# Designing a nanobody against an ImmA/IrrE family metallo-endopeptidase

A tyrosine on a short strand, in the company of helices bearing arginines and histidines, marks our site on the target, an ImmA/IrrE family metallo-endopeptidase from Bacillaceae. The binder is a 120-residue nanobody. Every structure and outcome here is a computed prediction, plausible but unverified by measurement.

The target sequence: MSELKFTVGSNVYNVVEIDGLMRKYDLYGQVTYSDCRIEIEPSLGATRKTNVIIHELLHACLFEAGYDDQDEELVRRLGNVVTQVIGDNLATFDKLLEMEESE

The starting nanobody: QVQLVESGGGMVQPGGSLRLSCAASGFTFSDYDMSWVRRAPGKGPEWVSDITDDSRFTYYADSVKGRFTISRDNAKNTLYLQMNSLKPEDTALYYCVKIEDDGSKRITSWGQGTQVTVSS

A model of the two together, with the target as the first chain:
């Protein structure tokens, strides 16, 4: 299976699908900072997996920025909007990054 | 104490409809995302649908898109699942679940489930 990776600060976070995450542990996803891993339940639909992965990535971003005690409500609400922004604006992000490279 | 009580299940023929309800108590319902998860005979849990605390975003498994509609009424502390065009494959015990994020996105409470049986 292709692995997704995110460079966050000085660390590389690997996305790993864990069979039985929901069945055995009641988890949709989690981030493990000591292992730099984002774990995800494989039975989630594609759109929901993306949302959960971005949500856990936000946790990783906050942790790498020095925020160990994170506001659960903020991350939940921000995660939903950030996922929508990324998904609906991919072409715009591509254009933005092309402009930076052209200079 | 968190309590989630599902109702509205039953037996229905293929193509039929059911509306599931989940009465929530013991927590501030409007602060939490909610989910429906189902267990078919002999299978592990399968995620069905999610709704955000303010109902602004809804998500569906591919197998139920266009047939099922999740909704909530925060004034009544109630979660709903409208199920249309039911198929035998939808036969399962349907659970209402509470979702939290405390460093992990997890199910923190399960209801007891309501049985949906779709048979020809």
């Amino acid at each position: 299976m292709s692995e997704l990776k995110f460079t966050v600060g000085s660390n590389v976070y690997n996305v790993v699908e864990i069979d039985g995450l929901m069945r055995k542990y009641d988890l949709y996803g989690q981030v493990t900072y000591s292992d730099c891993r984002i774990e995800i339940e494989p039975s989630l639909g594609a759109t929901r997996k993306t949302n959960v992965i971005i949500h856990e990535l936000l946790h990783a971003c906050l942790f790498e920025a020095g925020y160990d005690d994170q506001d659960e409500e903020l991350v939940r609400r921000l995660g939903n909007v950030v996922t929508q922004v990324i998904g609906d604006n991919l072409a715009t992000f591509d254009k933005l990054l092309e402009m930076e490279e052209s200079e | 104490q968190v309590q989630l009580v599902e109702s509205g299940g039953g037996m229905v023929q293929p193509g039929g409809s059911l509306r599931l309800s989940c009465a929530a108590s013991g927590f501030t319902f409007s602060d939490y995302d909610m989910s429906w998860v189902r267990r078919a005979p002999g299978k592990g849990p399968e995620w069905v649908s999610d709704i955000t605390d303010d109902s602004r975003f809804t998500y569906y498994a591919d197998s139920v898109k266009g047939r099922f509609t999740i909704s909530r009424d925060n004034a009544k502390n109630t979660l709903y699942l409208q199920m249309n065009s039911l198929k035998p494959e939808d036969t399962a015990l349907y659970y209402c679940v509470k979702i939290e994020d405390d460093g992990s996105k997890r199910i923190t409470s399960w209801g007891q489930g309501t049985q949906v049986t779709v048979s020809s």

Numbering runs sequentially along each chain, not by an antibody scheme. That tyrosine is target Y28, and the binder's S35, W47, I99, K105 and I107 gather around it. Binder aspartates in CDR1 and CDR2 pair with target R48, R76 and R77, while CDR3 reaches target H55 and H59. Each trial makes replacements in the parent sequence, the best design so far, and is judged against it.

1. Is the predicted effect of D50W+D102K on affinity positive, negative, or null? Null. In CDR2, W50 still lies against target R48 but gives up the salt bridge, and in CDR3, K102 loses a backbone hydrogen bond to target E72. The binder shifts and finds hydrogen bonds to target Y28 and V31, which may compensate. Neither replacement is kept.

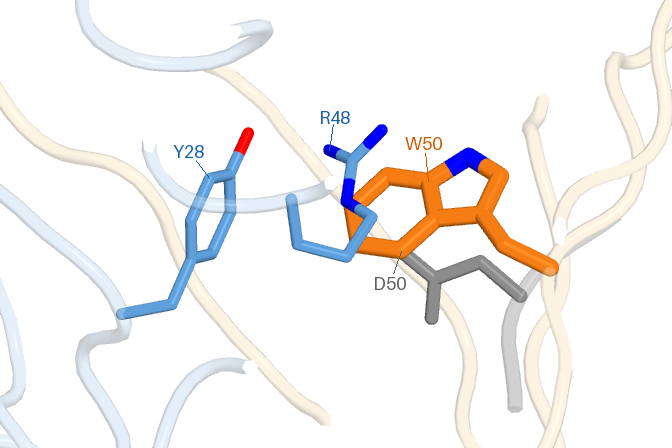
Close-up of D50W, with the old side chain in gray, the new one in orange, and target Y28 and R48 in blue. Only one of the repeated predictions is pictured each time, with dashes for its possible hydrogen bonds; a bond that most other predictions lack is treated as absent in the text.

2. Should we expect K105W+I107K to boost binding? No, expect no change. Within CDR3, W105 removes a positive charge near target R48 and reaches target R76, but loses a backbone bond to target G29. K107 keeps its backbone bond to target D26 while letting go of target Y28. Gains and losses may cancel, and the parent sequence stays.

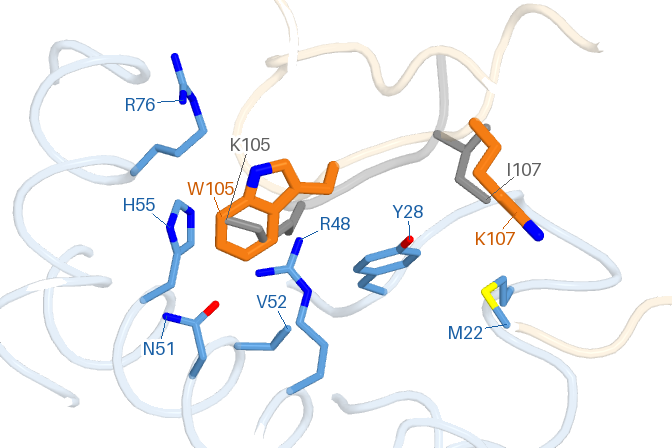
K105W+I107K among target residues including M22, Y28, R48 and R76.

3. Would F57T+I99G leave the nanobody binding any differently from the parent sequence? Yes, more weakly, by prediction. F57 in CDR2 covers target N80, V81 and Q84, and I99 in CDR3 touches target Y28. The variant cannot be placed reliably. Both replacements remove nonpolar surface, a plausible cost that we cannot divide between them.

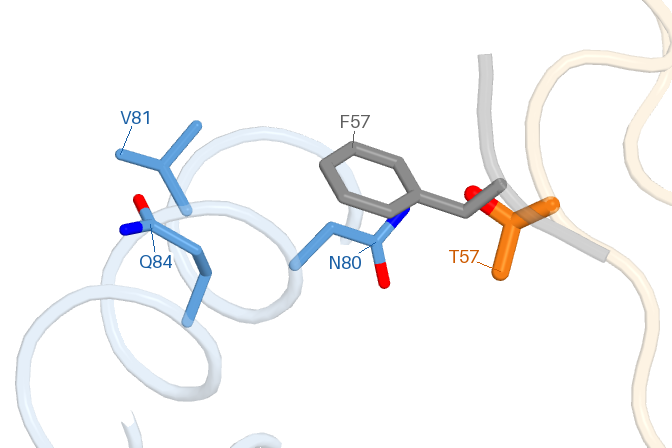
F57T beside target N80, V81 and Q84.

4. What happens to binding when the nanobody carries D33F+I107K? It probably deteriorates sharply. No dependable binding geometry emerges, but phenylalanine cannot keep the salt bridge from CDR1's D33 to target R76. Suspicion falls there because I107K is tolerated in trial 2, although its companion in that trial could be masking a cost.

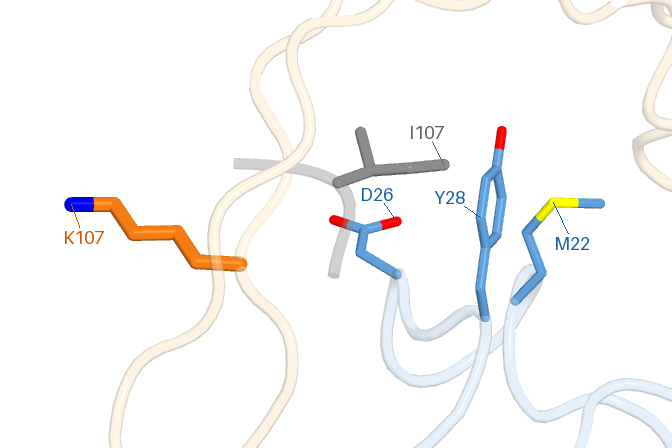
I107K laid onto the earlier design's pose, with target M22, D26 and Y28.

5. Is D50Q a neutral change as far as binding goes? No, it is predicted to be detrimental. Glutamine can hydrogen-bond but lacks the charge that pairs D50 with target R48. The variant's placement is uncertain, so the missing salt bridge is only a likely cause, and trial 1 shows that its loss can be absorbed in another setting.

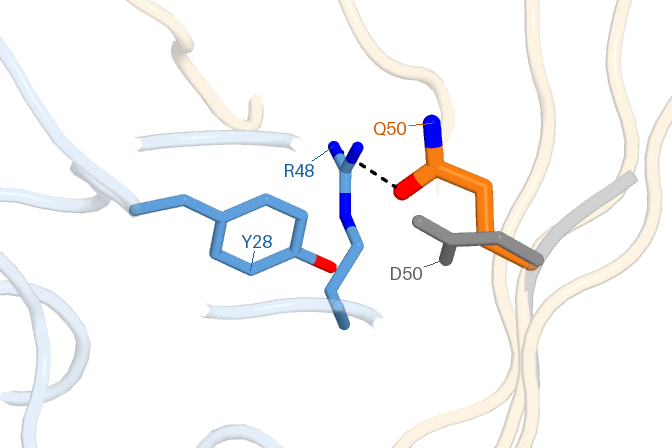
D50Q beside target Y28 and R48.

6. Is the modelled effect of T52H on affinity positive, negative, or null? Null. T52 in CDR2 only grazes target N80, whereas histidine rests against it and forms a hydrogen bond. An added polar contact need not pay, perhaps because both partners must give up water to make it. T52 stays.

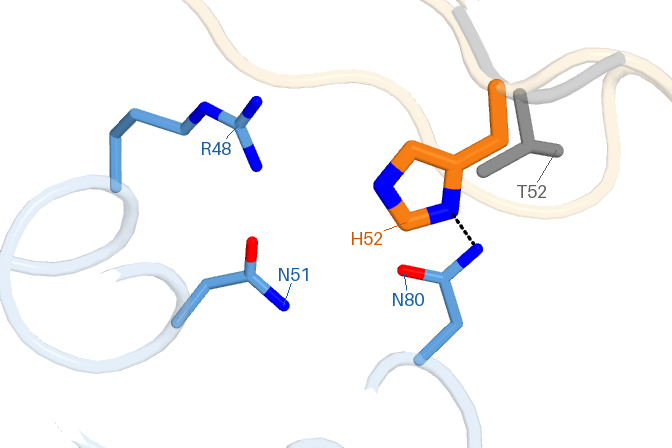
T52H with target R48, N51 and N80.

7. Should we expect F57W to strengthen binding? No, expect it to stay level. The larger ring covers the same target residues, N80, V81 and Q84. Binder Y59 gains a hydrogen bond to target N80, while bonds to target R76 and H59 disappear elsewhere. F57 stays.

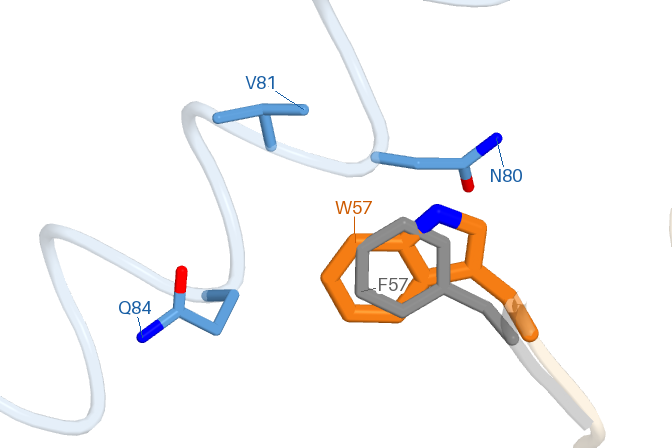
F57W beside target N80, V81 and Q84.

8. Would D50T make the nanobody bind any differently? Yes, more weakly, we predict. Threonine is short, branched and uncharged, so it cannot form aspartate's salt bridge with target R48. We have no trustworthy structure to inspect, but two neutral polar replacements now suggest that hydrogen-bonding ability alone is a poor substitute here.

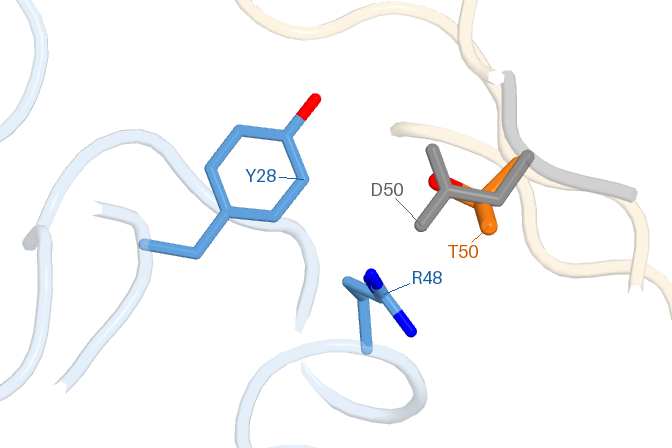
D50T with target Y28 and R48.

9. What happens to binding with D53K? It probably deteriorates. D53 in CDR2 forms salt bridges with target R76 and R77, and lysine would bring a positive charge to those arginines. Repulsion is the natural inference, although the variant settles into no reliable arrangement. The starting design remains the parent sequence.

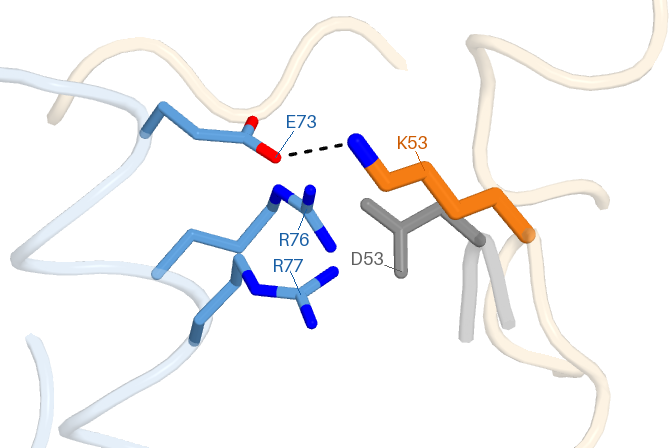
D53K near target E73, R76 and R77.

10. Is K105F neutral for binding? No, it is predicted to be beneficial. Lysine lies along target Y28 and H55 with its charge close to target R48. Phenylalanine keeps that packing, extends it to target V52 and R76, and removes the like charge, which seems to suit this partly nonpolar pocket. Binder W47 and D50 also gain hydrogen bonds to target Y28. K105F enters the parent sequence.

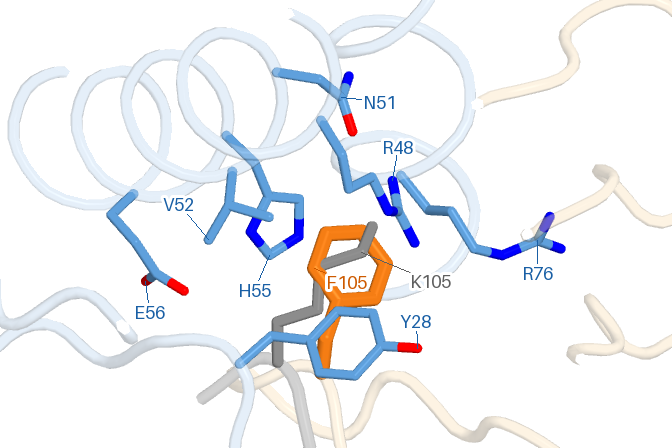
K105F among target residues including Y28, R48, V52, H55 and R76.

11. Is the computed effect of F57Y on affinity positive, negative, or null? Null. With its added hydroxyl, the ring stays on target N80 but leaves target V81 and Q84. Taken with trial 7, this suggests that the exact aromatic residue matters little. The parent sequence keeps F57.

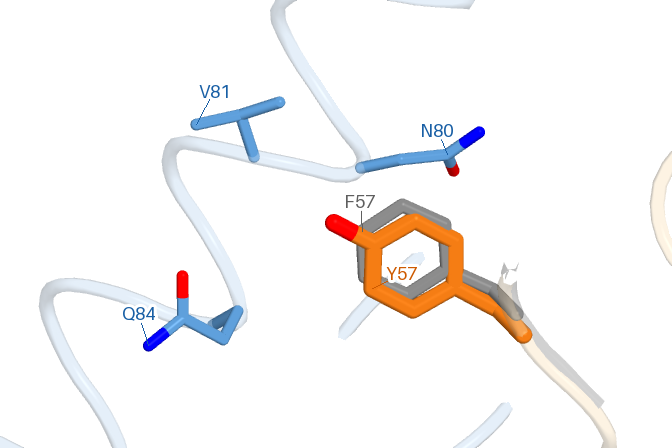
F57Y with target N80, V81 and Q84.

12. Should we expect D50E+F105E to boost binding? Yes, a boost is likely. The longer E50 keeps the salt bridge to target R48 and now lies against that arginine instead of target Y28. E105 surrenders the aromatic packing, but adds its own salt bridge to target R48 and a backbone bond to target G29. This trial alone cannot apportion the gain, and both replacements go forward.

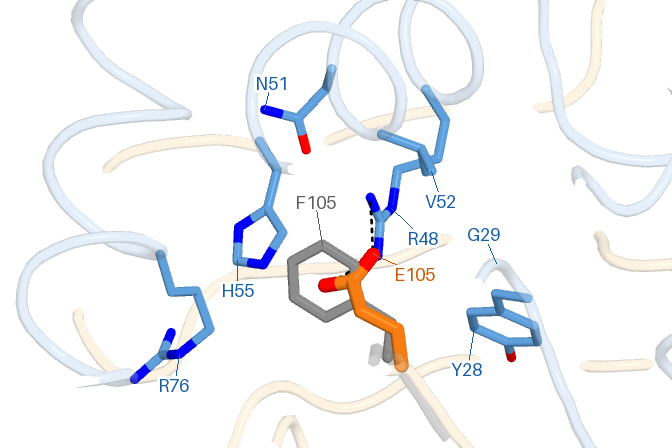
F105E among target residues including Y28, G29, R48 and H55.

13. Would F57Y+E105F bind any differently from the new parent sequence? No, essentially no differently, by prediction. F105 trades the salt bridge for packing against target Y28, V52 and H55, while Y57 adds contact with target Q84. Neither is kept. Notice that this variant differs from that of trial 11 only by D50E, yet matches a better parent sequence, which points to E50 as useful in itself.

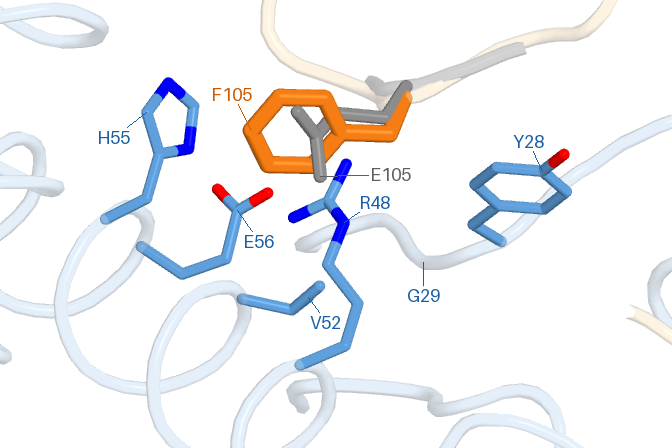
E105F with target residues including Y28, R48, V52 and H55.

14. What happens to binding when the nanobody carries D102S+E105K? It probably deteriorates a great deal. Position 102 only brushes target E72 before and after. K105 keeps the backbone bonds to target Y28 and G29, but replaces a salt bridge to target R48 with a like charge pressed against it. That reversal is the likelier cause, though it is not tested alone.

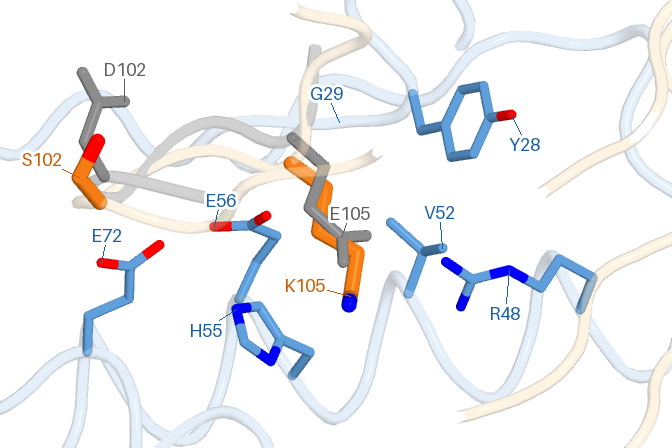
D102S+E105K with target residues including Y28, R48, H55 and E72.

15. Is D101Y+E105F neutral as far as binding goes? No, it is expected to be beneficial. D101 in CDR3 hydrogen-bonds to target H55 but sits near the like charge of target E72. Tyrosine removes that conflict, spreads across target H55, E56, H59 and E72, and hydrogen-bonds to that E56. F105 again fills its pocket. Trial 13 hints that the tyrosine supplies the gain, without proving it. Both replacements join the parent sequence.

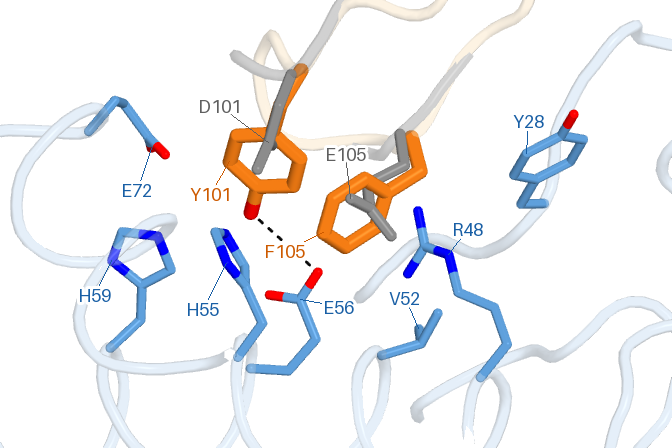
D101Y+E105F with target residues including Y28, H55, E56, H59 and E72.

16. Is the predicted effect of I107H on affinity positive, negative, or null? Negative. Histidine retains the backbone bond to target D26 and still touches target M22 and Y28, but no longer packs against the aspartate. Despite some new contacts elsewhere, binder S35 and W47 lose their hold on target Y28, and Y101 its bond to target E56. The nonpolar isoleucine probably fits better, and it stays.

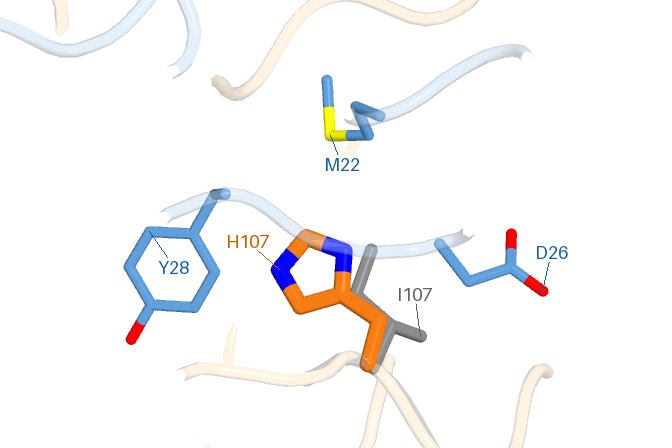
I107H beside target M22, D26 and Y28.

17. Should we expect I99Y to boost binding? Yes, a boost is likely. Isoleucine offers only packing against target Y28, whereas tyrosine meets it with an aromatic ring and also hydrogen-bonds to target R48. Nearby, binder S104 regains a hydrogen bond to target Q30. The ring, the new bonds or both could be helping. I99Y is carried forward.

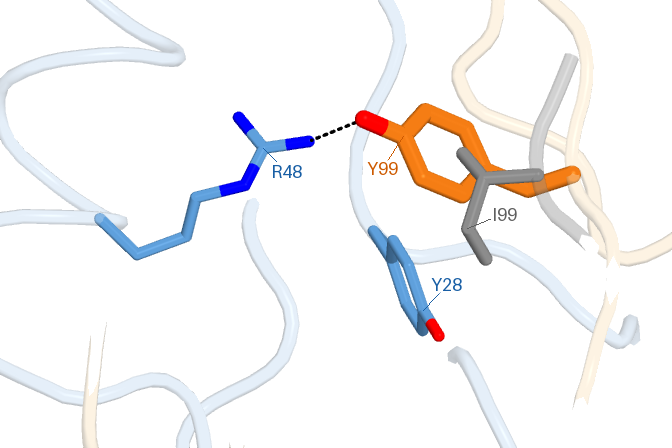
I99Y with target Y28 and R48.

18. Would Y99W leave the nanobody binding any differently from the parent sequence? Yes, more strongly, as modelled. Tryptophan stays against target Y28 and drops the hydrogen bond to target R48, which binder F105 now touches. That bond therefore looks dispensable, and a broad aromatic surface better explains both gains at this position. W99 enters the parent sequence.

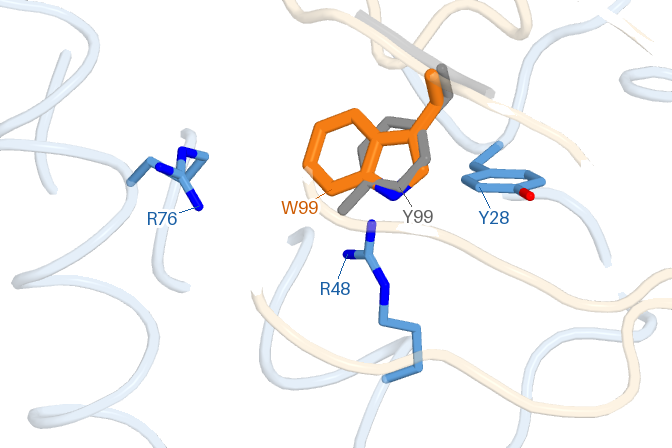
Y99W with target Y28, R48 and R76.

19. What happens to binding with S35W? It probably deteriorates severely. The small S35 in CDR1 hydrogen-bonds to target Y28, and tryptophan exchanges that bond for packing. Meanwhile the binder's framework W47 loses contact with target Y28 and its backbone bond to target S43, and binder Y59 loses a bond to target N51. The bulky ring seems to crowd an occupied space, so S35 stays.

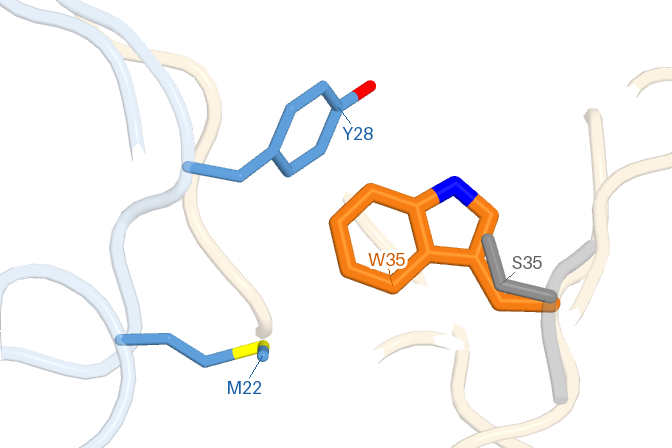
S35W beside target M22 and Y28.

The best design overall is that of trial 18, carrying D50E+I99W+D101Y+K105F. It is predicted to bind far better than the start, and its interface is modelled with confidence.

Its sequence: QVQLVESGGGMVQPGGSLRLSCAASGFTFSDYDMSWVRRAPGKGPEWVSEITDDSRFTYYADSVKGRFTISRDNAKNTLYLQMNSLKPEDTALYYCVKWEYDGSFRITSWGQGTQVTVSS

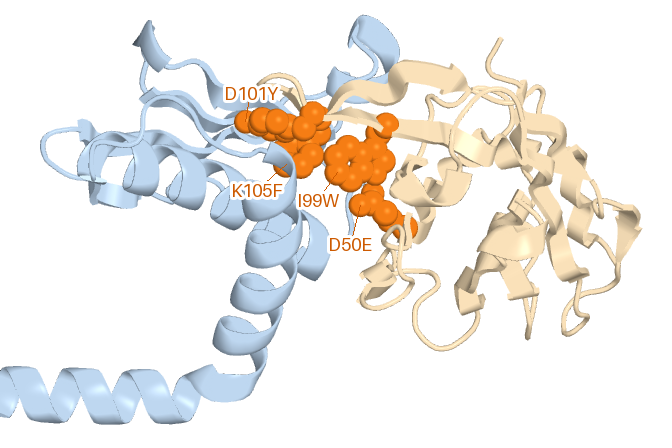
The whole final complex, with the target in pale blue, the binder in pale orange, and side chains that differ from the start as orange spheres.

So what does this target want from a binder? The predictions favor enclosing target Y28 with a large aromatic residue at binder position 99, a nonpolar isoleucine at 107, the framework W47 and a small hydrogen-bonding serine at 35, while the CDR3 backbone pairs with the target's strand. At binder position 105, either phenylalanine against target V52 and H55 or glutamate paired with target R48 appears to serve. Together with F105, they favor tyrosine at 101, lying across target H55, E56, H59 and E72.

Opposite the target's arginines, the predictions favor acids: glutamate at binder position 50 for target R48, and aspartate at 53, and probably 33, for the helix bearing target R76 and R77. Binder position 57 accepts any of the three aromatic residues tried. They argue against a positive charge at 53 or 105, a neutral polar residue at 50, histidine at 107, shrinking 57 and 99 together, and a bulky ring at 35.